# Nanobody variants against a Pseudomonadota phage tail assembly protein

The target was a phage tail assembly protein from Pseudomonadota.

Target sequence: MNLNDNNDPGVIDVTPKPSSAPNNAAGEVTLDTPVQRGSQTITKVVVRKPRSGELRGTSLSALMQMDVIALTMVLPRVTVPTLTKPEIEALEPSDLAQLGAEMVNFLLPSADRIPASQST

Starting nanobody: ELQLVESGGGLVQAGGSLTVSCAASGRPLILYDVGWSRQAPGKERELVAVIYAFDRIEYADTVKGRFTISRDNAKNTLYLQMNSLKPEDTAMYYCAAQAHSRMLLTYWGQGTQVTVSG

Here is the predicted structure of the unmutated complex.
Amino acid sequence: MNLNDNNDPGVIDVTPKPSSAPNNAAGEVTLDTPVQRGSQTITKVVVRKPRSGELRGTSLSALMQMDVIALTMVLPRVTVPTLTKPEIEALEPSDLAQLGAEMVNFLLPSADRIPASQST
Amino acid sequence: ELQLVESGGGLVQAGGSLTVSCAASGRPLILYDVGWSRQAPGKERELVAVIYAFDRIEYADTVKGRFTISRDNAKNTLYLQMNSLKPEDTAMYYCAAQAHSRMLLTYWGQGTQVTVSG
Repeated sequence: MNLNDNNDPGVIDVTPKPSSAPNNAAGEVTLDTPVQRGSQTITKVVVRKPRSGELRGTSLSALMQMDVIALTMVLPRVTVPTLTKPEIEALEPSDLAQLGAEMVNFLLPSADRIPASQST
Repeated sequence: ELQLVESGGGLVQAGGSLTVSCAASGRPLILYDVGWSRQAPGKERELVAVIYAFDRIEYADTVKGRFTISRDNAKNTLYLQMNSLKPEDTAMYYCAAQAHSRMLLTYWGQGTQVTVSG
């Protein structure tokens, strides 16, 4: 497949494969590239539901478009453990996309949200 | 639940152009890596073009310079503009989406047939 030269873990797979659903809690992301913090390694991050004040400095529209500047501004306020702005800026794009998608999912009407886990 | 419906396929002469569309409903496409695959009779399905998160676009080598993928977030619709079509582009074209999170499940449309004659 011509696109398999891309090491991006977000590559769409054109063949059916057996898979197990991740057993993640709502808003939980297992990072493909863990965050190193001295001797600590952060492998899992939870994005919690933002409060309206935590969206300050950006717009709902920018967040719904997964704008990188908007995500970088808001994610430090809503990640557990808290990721700093430099840590967010150093994430692989696939990890930033996972965190951003979890945050945007909380901004959808509850009927439109992607469920926290799926058995597949 | 995300649903994908392709349209715009048809018969076109070699060297011609065609745009296929994928209307999405149920969830916003921005939450997904989205793309087009194609399958010719008797052949394996192959990936044609993908929009990854943050608008990173990749094309199969066989279509680079001829095909353009785009997404309209307001219309929740994915497009594939196909120019300089060749008979080997004849295939069923499928829209596909895979969540940025929950990456174990890929959603597929029903497909739209593109046939290039001459």

Every structure and binding effect described here was computed rather than measured.

## Step 1: P28I/L31F/Y59W

P28I/L31F/Y59W greatly decreased predicted affinity relative to the starting design, which remained the reference. In the binder's CDR1, Pro28 had rested on target Leu108, and Leu31 against target Ala101, Val104 and Ile114; Tyr59 in CDR2 had no steady contact. The variant could not be placed reliably. Phenylalanine may have crowded the leucine's site, but that mutation was not isolated.

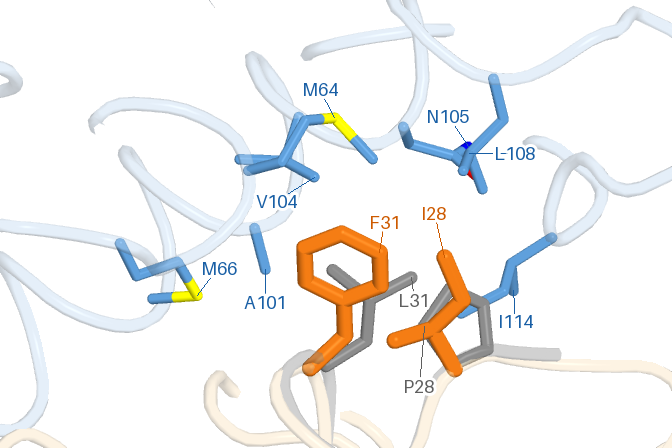
L31F and P28I overlaid on the reference pose, with old side chains gray, new ones orange and target residues, including Val104, Leu108 and Ile114, blue. The close-ups each come from a single predicted structure, whose polar contacts are dashed; some don't hold up in repeat predictions, and the text doesn't count them.

## Step 2: E58M/S101Y/L104Y

With E58M/S101Y/L104Y, the modelled complex appeared less stable than the reference, which was kept. Binder Glu58 had touched target Leu3, Ser101 in CDR3 had hydrogen-bonded to target Glu102, and binder Leu104 had no regular partner. No dependable pose emerged, so disruption of the serine's short-range bond is only a possible explanation.

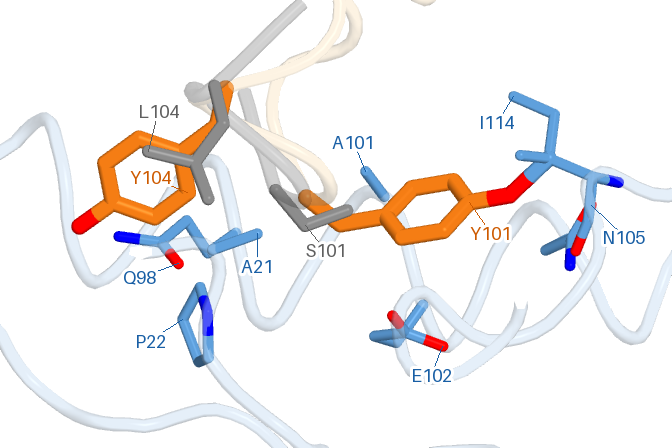
S101Y and L104Y with target Pro22, Gln98 and Glu102.

## Step 3: Y32F/H100A/R102N

Y32F/H100A/R102N was predicted to be strongly detrimental to binding and was dropped. Binder Tyr32 had leaned on target Ile114, binder His100 had covered target Met66, Ala97 and Ala101, and binder Arg102 had formed a salt bridge with target Glu102. The new pose was uncertain, but removing both bulk and charge from CDR3 plausibly contributed.

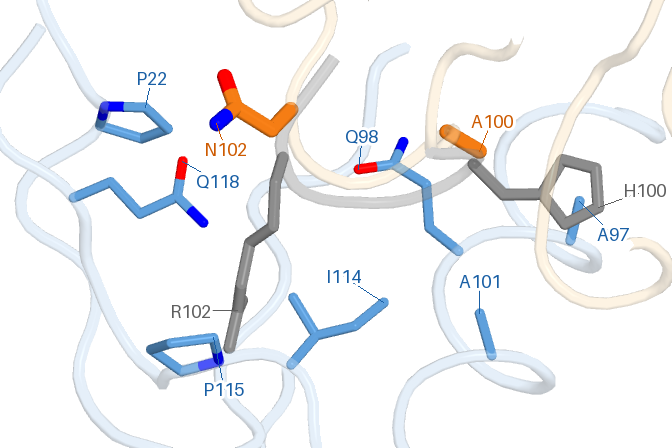
R102N and H100A overlaid on the reference pose, with target Ala97, Ala101 and Ile114.

## Step 4: F54Q/L104G/L105Y

For F54Q/L104G/L105Y, the predicted outcome was a large loss of affinity, leaving the reference unchanged. Phe54 in CDR2 had nestled among target Met66, Val68, Leu71, Pro93, Leu96 and Ala97, whereas neither CDR3 leucine had a steady contact. Polar glutamine probably suited this hydrophobic pocket poorly, though no trustworthy pose was available to show it.

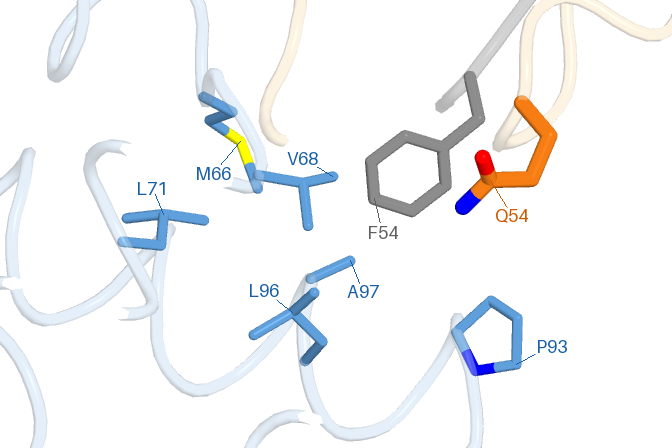
F54Q among target Met66, Val68, Leu71 and Leu96.

## Step 5: R27D/M103R

R27D/M103R increased the binder's predicted affinity and became the reference. Met103 in CDR3 had lacked a steady partner; in a shifted pose, Arg103 formed a salt bridge with target Asp32 and a hydrogen bond with target Gln98.

In CDR1, Arg27 had bonded to the target's Asp112 backbone and lain against its Ile114, while Asp27 only grazed target Leu108. Binder Leu31 also lost target Ile114. The new CDR3 interactions presumably outweighed these losses.

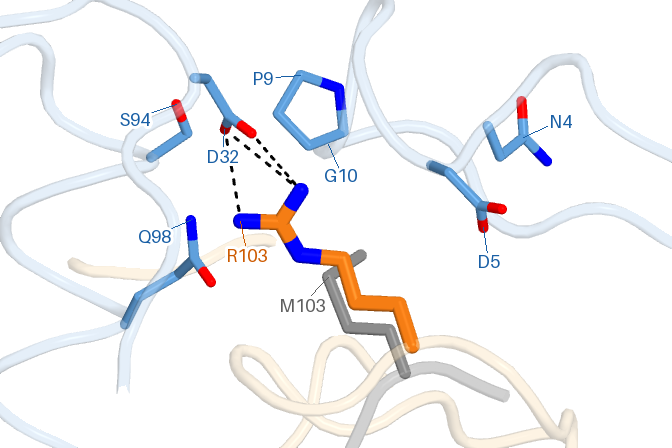
M103R with target Asp32, Ser94 and Gln98.

## Step 6: D27R/R56I/H100I

Carrying D27R/R56I/H100I, the modelled complex appeared more stable than the reference and replaced it. Restored binder Arg27 met target Ile114 again. Binder Ile100 kept the histidine's contacts with target Ala97 and Ala101 but exchanged Met66 for Gln98; an aliphatic side chain may suit this alanine-bearing helix face. Position 56 in CDR2 had no steady contact before or after.

As the pose moved, binder Leu31 and Tyr32 gained target Ile114, and binder Arg102 bonded to the target's Pro115 backbone. No single mutation can take the credit.

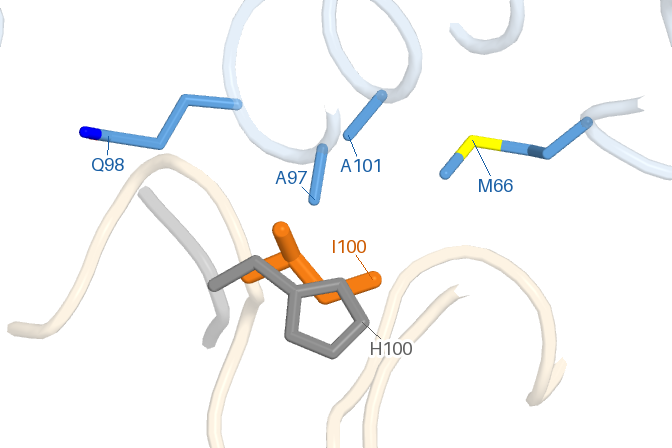
H100I with target Met66, Ala97, Gln98 and Ala101.

## Step 7: L31W/I100Y

L31W/I100Y was expected to harm binding severely and was not kept. Binder Leu31 had fitted against target Ala101, Val104, Asn105 and Ile114, and binder Ile100 against target Ala97, Gln98 and Ala101. Large aromatic rings may not fit so close to the helix, although the variant's placement was unresolved.

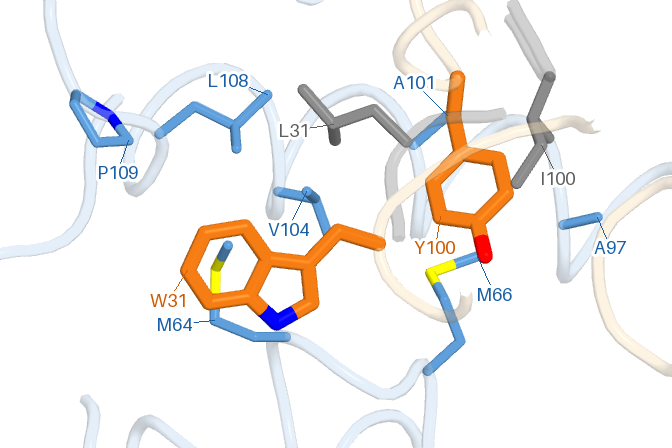
I100Y and L31W with target Met66, Ala97, Ala101 and Val104.

## Step 8: G35L/R102P/R103G

The prediction for G35L/R102P/R103G was a loss of affinity, so the reference stood. The binder's arginines had formed salt bridges with target Glu102 and Asp32. In the altered pose, binder Pro102 touched target Ala116 and binder Gly103 merely brushed target Ser117. Binder Leu35 lacked the glycine's faint contact with target Ile12. Losing both salt bridges was a likely cause.

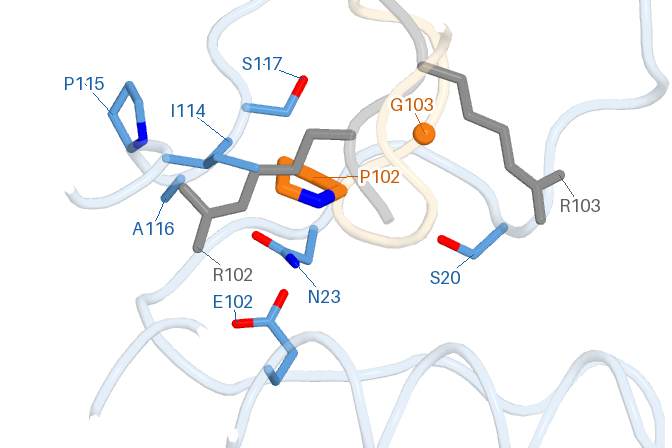
R102P and R103G with target Glu102, Ala116 and Ser117.

## Step 9: A53S/I100H/R103F

A53S/I100H/R103F sharply lowered predicted affinity and was discarded. Binder Ala53 had lightly touched target Met66 and Ala97, and binder Ile100 had lain along the target helix. The variant gave no reliable pose. Histidine at binder position 100 had been accommodated earlier, so suspicion falls partly on Phe103, which could not replace the arginine's salt bridge with target Asp32.

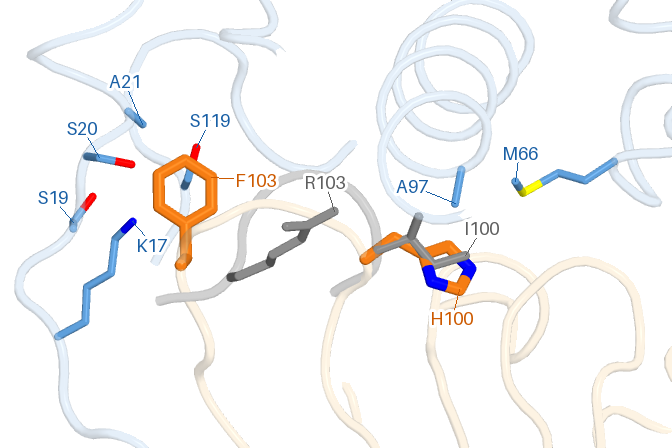
R103F and I100H with target Lys17, Ser19, Met66 and Ala97.

## Step 10: A97Y/S101I

With A97Y/S101I, the computed complex appeared far less stable, and the reference stayed. Binder Ile101 touched target Ala101, Glu102 and Asn105 but lacked the serine's hydrogen bond to Glu102, and binder Arg103 lost target Gln98. Binder position 97 made no steady contact in either form. The missing bond may have mattered, as may the tyrosine's bulk at the base of CDR3.

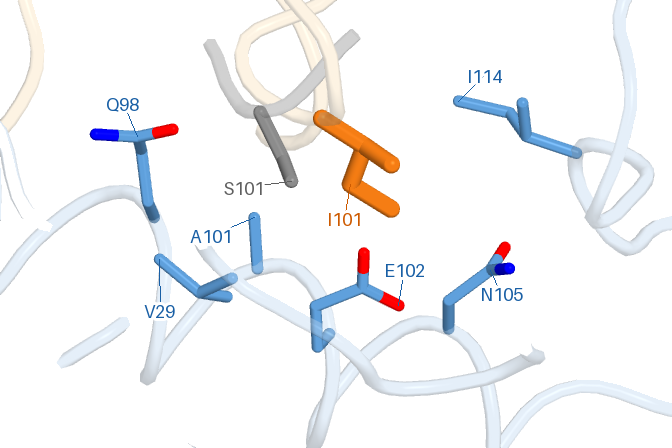
S101I with target Gln98, Glu102 and Asn105.

## Step 11: F54Q/A97D/S101I

F54Q/A97D/S101I was predicted to be highly unfavorable for binding and was set aside. It removed both the binder's Phe54 ring from the hydrophobic pocket and its Ser101 hydroxyl from target Glu102, while adding charge at binder position 97, which had no steady contact. Without a credible pose, these possible costs could not be separated.

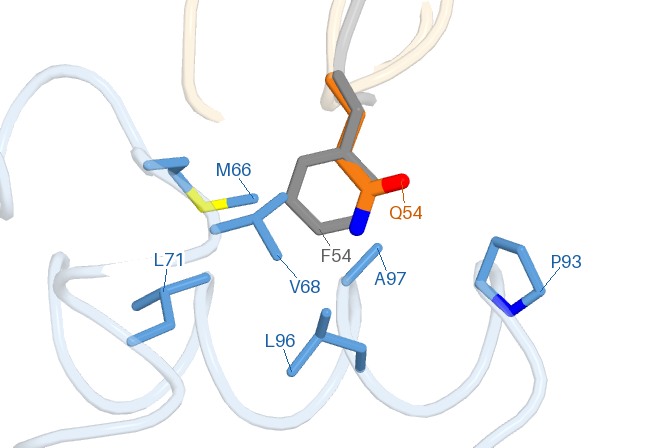
F54Q overlaid on the reference pose, with target Met66, Leu71, Pro93 and Leu96.

## Step 12: V50Y/A96V/L104D

For V50Y/A96V/L104D, the predicted outcome was a gain of affinity, making this the new reference. Binder Val50 had no steady contact, but Tyr50 hydrogen-bonded to the target's Val14 backbone and lay against its Pro16. Binder Asp104 settled onto target Pro22, which the leucine had only skimmed, while binder Val96 lost the alanine's marginal contact with target Ile12.

The pose shifted, bringing binder Asp33 and Tyr52 to target Pro16, and framework Arg45 to target Val14. Fuller engagement of the target's N-terminal loop probably explained the gain.

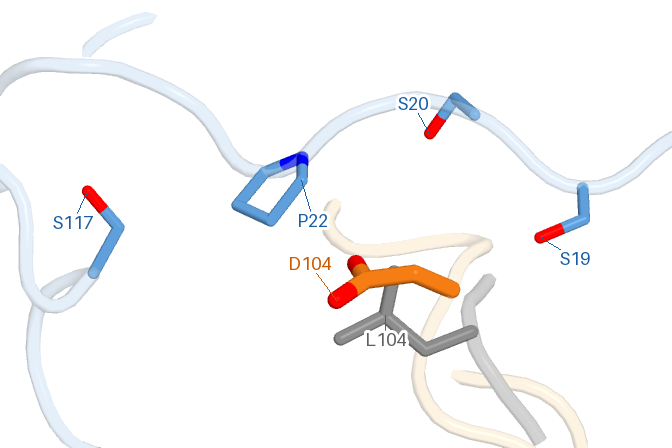
L104D with target Ser19, Ser20, Pro22 and Ser117.

## Step 13: I30M/S101T/R103Y

I30M/S101T/R103Y greatly reduced predicted affinity and was not carried forward. Binder Met30 kept target Gln65 but traded Met66 for Met64. Binder Thr101, despite its hydroxyl, lost the hydrogen bond to target Glu102. Binder Tyr103 bonded to target Lys17, removing a close pairing of positive charges, but surrendered the salt bridge with target Asp32. The lost polar interactions may have outweighed that relief.

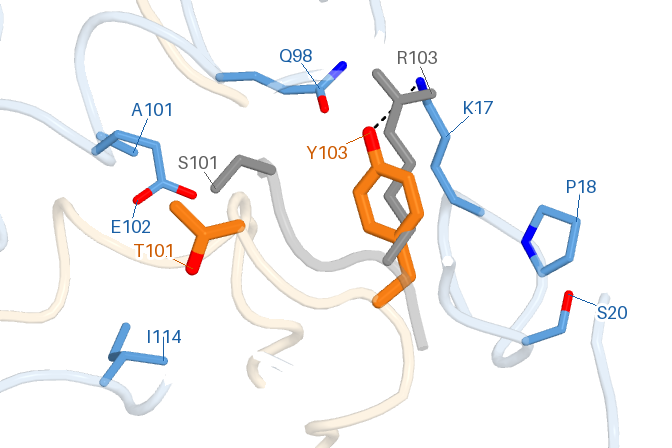
R103Y and S101T with target Lys17, Ala101 and Glu102.

## Step 14: L31V/D33V

Carrying L31V/D33V, the modelled complex appeared much less stable than the reference, which was retained. The shorter binder Val31 kept target Ala101 and Val104 but no longer reached Ile114. Binder position 33 moved from target Pro16 to Val14, and binder Tyr50 lost its packing on target Pro16. This suggests a looser hold on both terminal loops of the target.

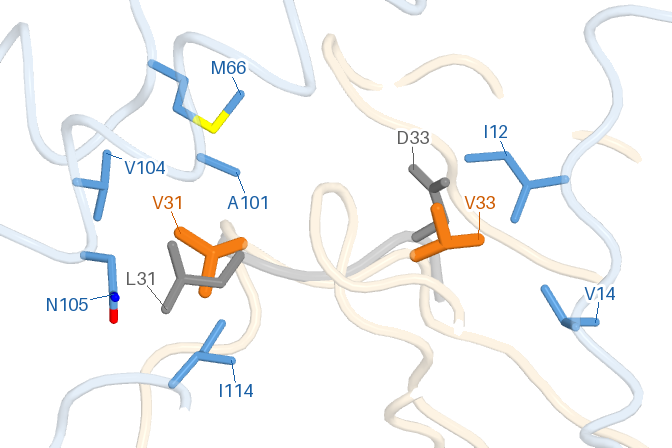
L31V and D33V with target Val14, Ala101, Val104 and Ile114.

## Step 15: I30V/R102Y

I30V/R102Y was expected to be very damaging to binding and was dropped. Binder Val30 preserved the contacts with target Gln65 and Met66. Binder Tyr102 replaced the salt bridge to target Glu102 with a hydrogen bond and lost the bond to target Pro115. The missing charge may have contributed, along with reduced packing on target Val14 and Pro16 in the shifted pose.

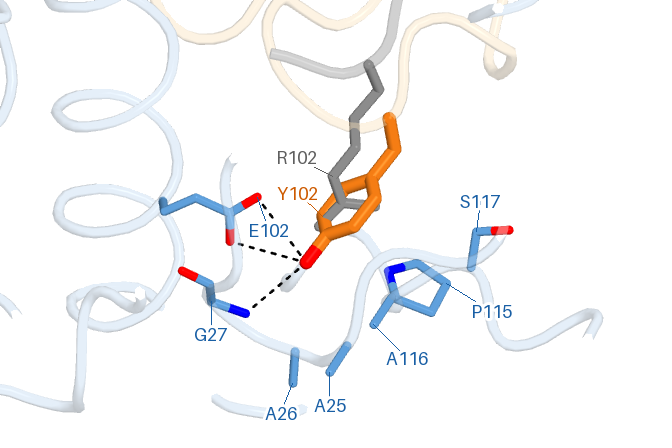
R102Y with target Glu102, Pro115 and Ala116.

## Step 16: Y50V/R102N

The prediction for Y50V/R102N was a loss of affinity, and the reference held. Binder Val50 touched target Leu3 and Ile12 instead of Val14 and Pro16. Binder Asn102 bonded to the backbone of target Pro115 and Ala116 but offered no charge to Glu102. The new contacts apparently failed to compensate.

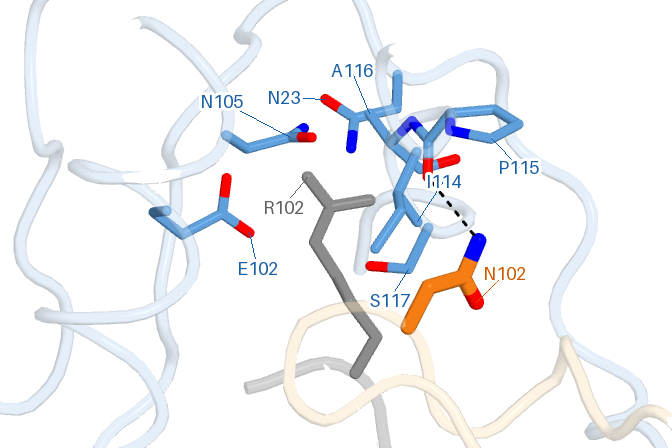
R102N with target Glu102, Pro115, Ala116 and Ser117.

## Step 17: L31I/Y52F/R102D

L31I/Y52F/R102D steeply decreased predicted affinity and was not kept. Binder Ile31 retained the leucine's partners, so its contacts explained little. Binder Phe52, lacking a hydroxyl, lost the bond to target Pro16 and moved to target Leu3, Val11 and Ile12. Binder Asp102 made no steady contact, possibly because target Glu102 repelled it.

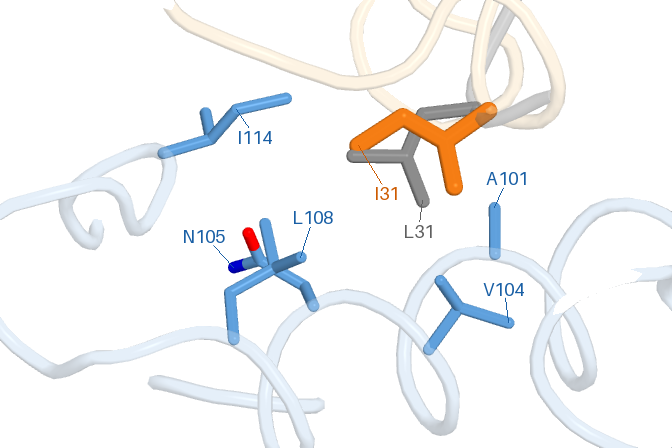
L31I with target Ala101, Val104 and Ile114.

## Final design: V50Y/R56I/A96V/H100I/M103R/L104D

The step 12 variant ranked best overall, with a confidently modelled interface and far better predicted binding than the start.

Final nanobody: ELQLVESGGGLVQAGGSLTVSCAASGRPLILYDVGWSRQAPGKERELVAYIYAFDIIEYADTVKGRFTISRDNAKNTLYLQMNSLKPEDTAMYYCVAQAISRRDLTYWGQGTQVTVSG

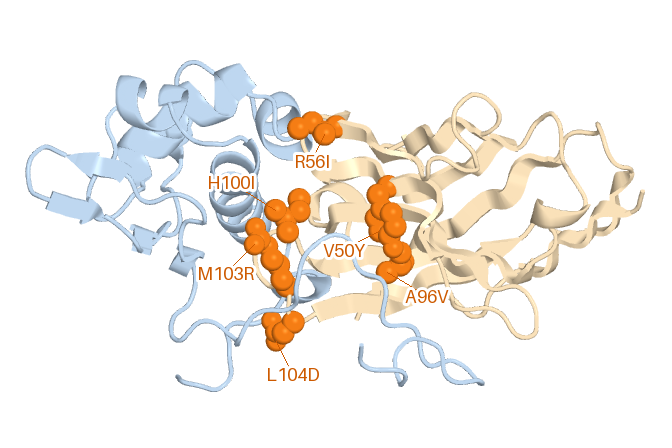
The whole final complex, with the target pale blue, the binder pale orange and side chains differing from the start as orange spheres.

## What the predictions favor

On the target's hydrophobic surface, the predictions favor aromatic binder Phe54 in the pocket around target Met66 and Leu96, and medium-sized aliphatic binder residues Ile30, Leu31 and Ile100 nearby. Binder Arg27 and Tyr32 help cover target Ile114.

In CDR3, they favor small, polar Ser101 and positive Arg102 facing target Glu102, with binder Arg103 reaching target Asp32. Along the target's N-terminal loop, they favor binder Tyr50 and Tyr52, which combine ring packing with hydrogen bonds to the target backbone.

The predictions argue against glutamine at binder position 54, aromatic or beta-branched replacements at 31, larger residues at 101, and removing the positive charge at 102 or 103. Because every step combined mutations, each of these preferences remains an inference.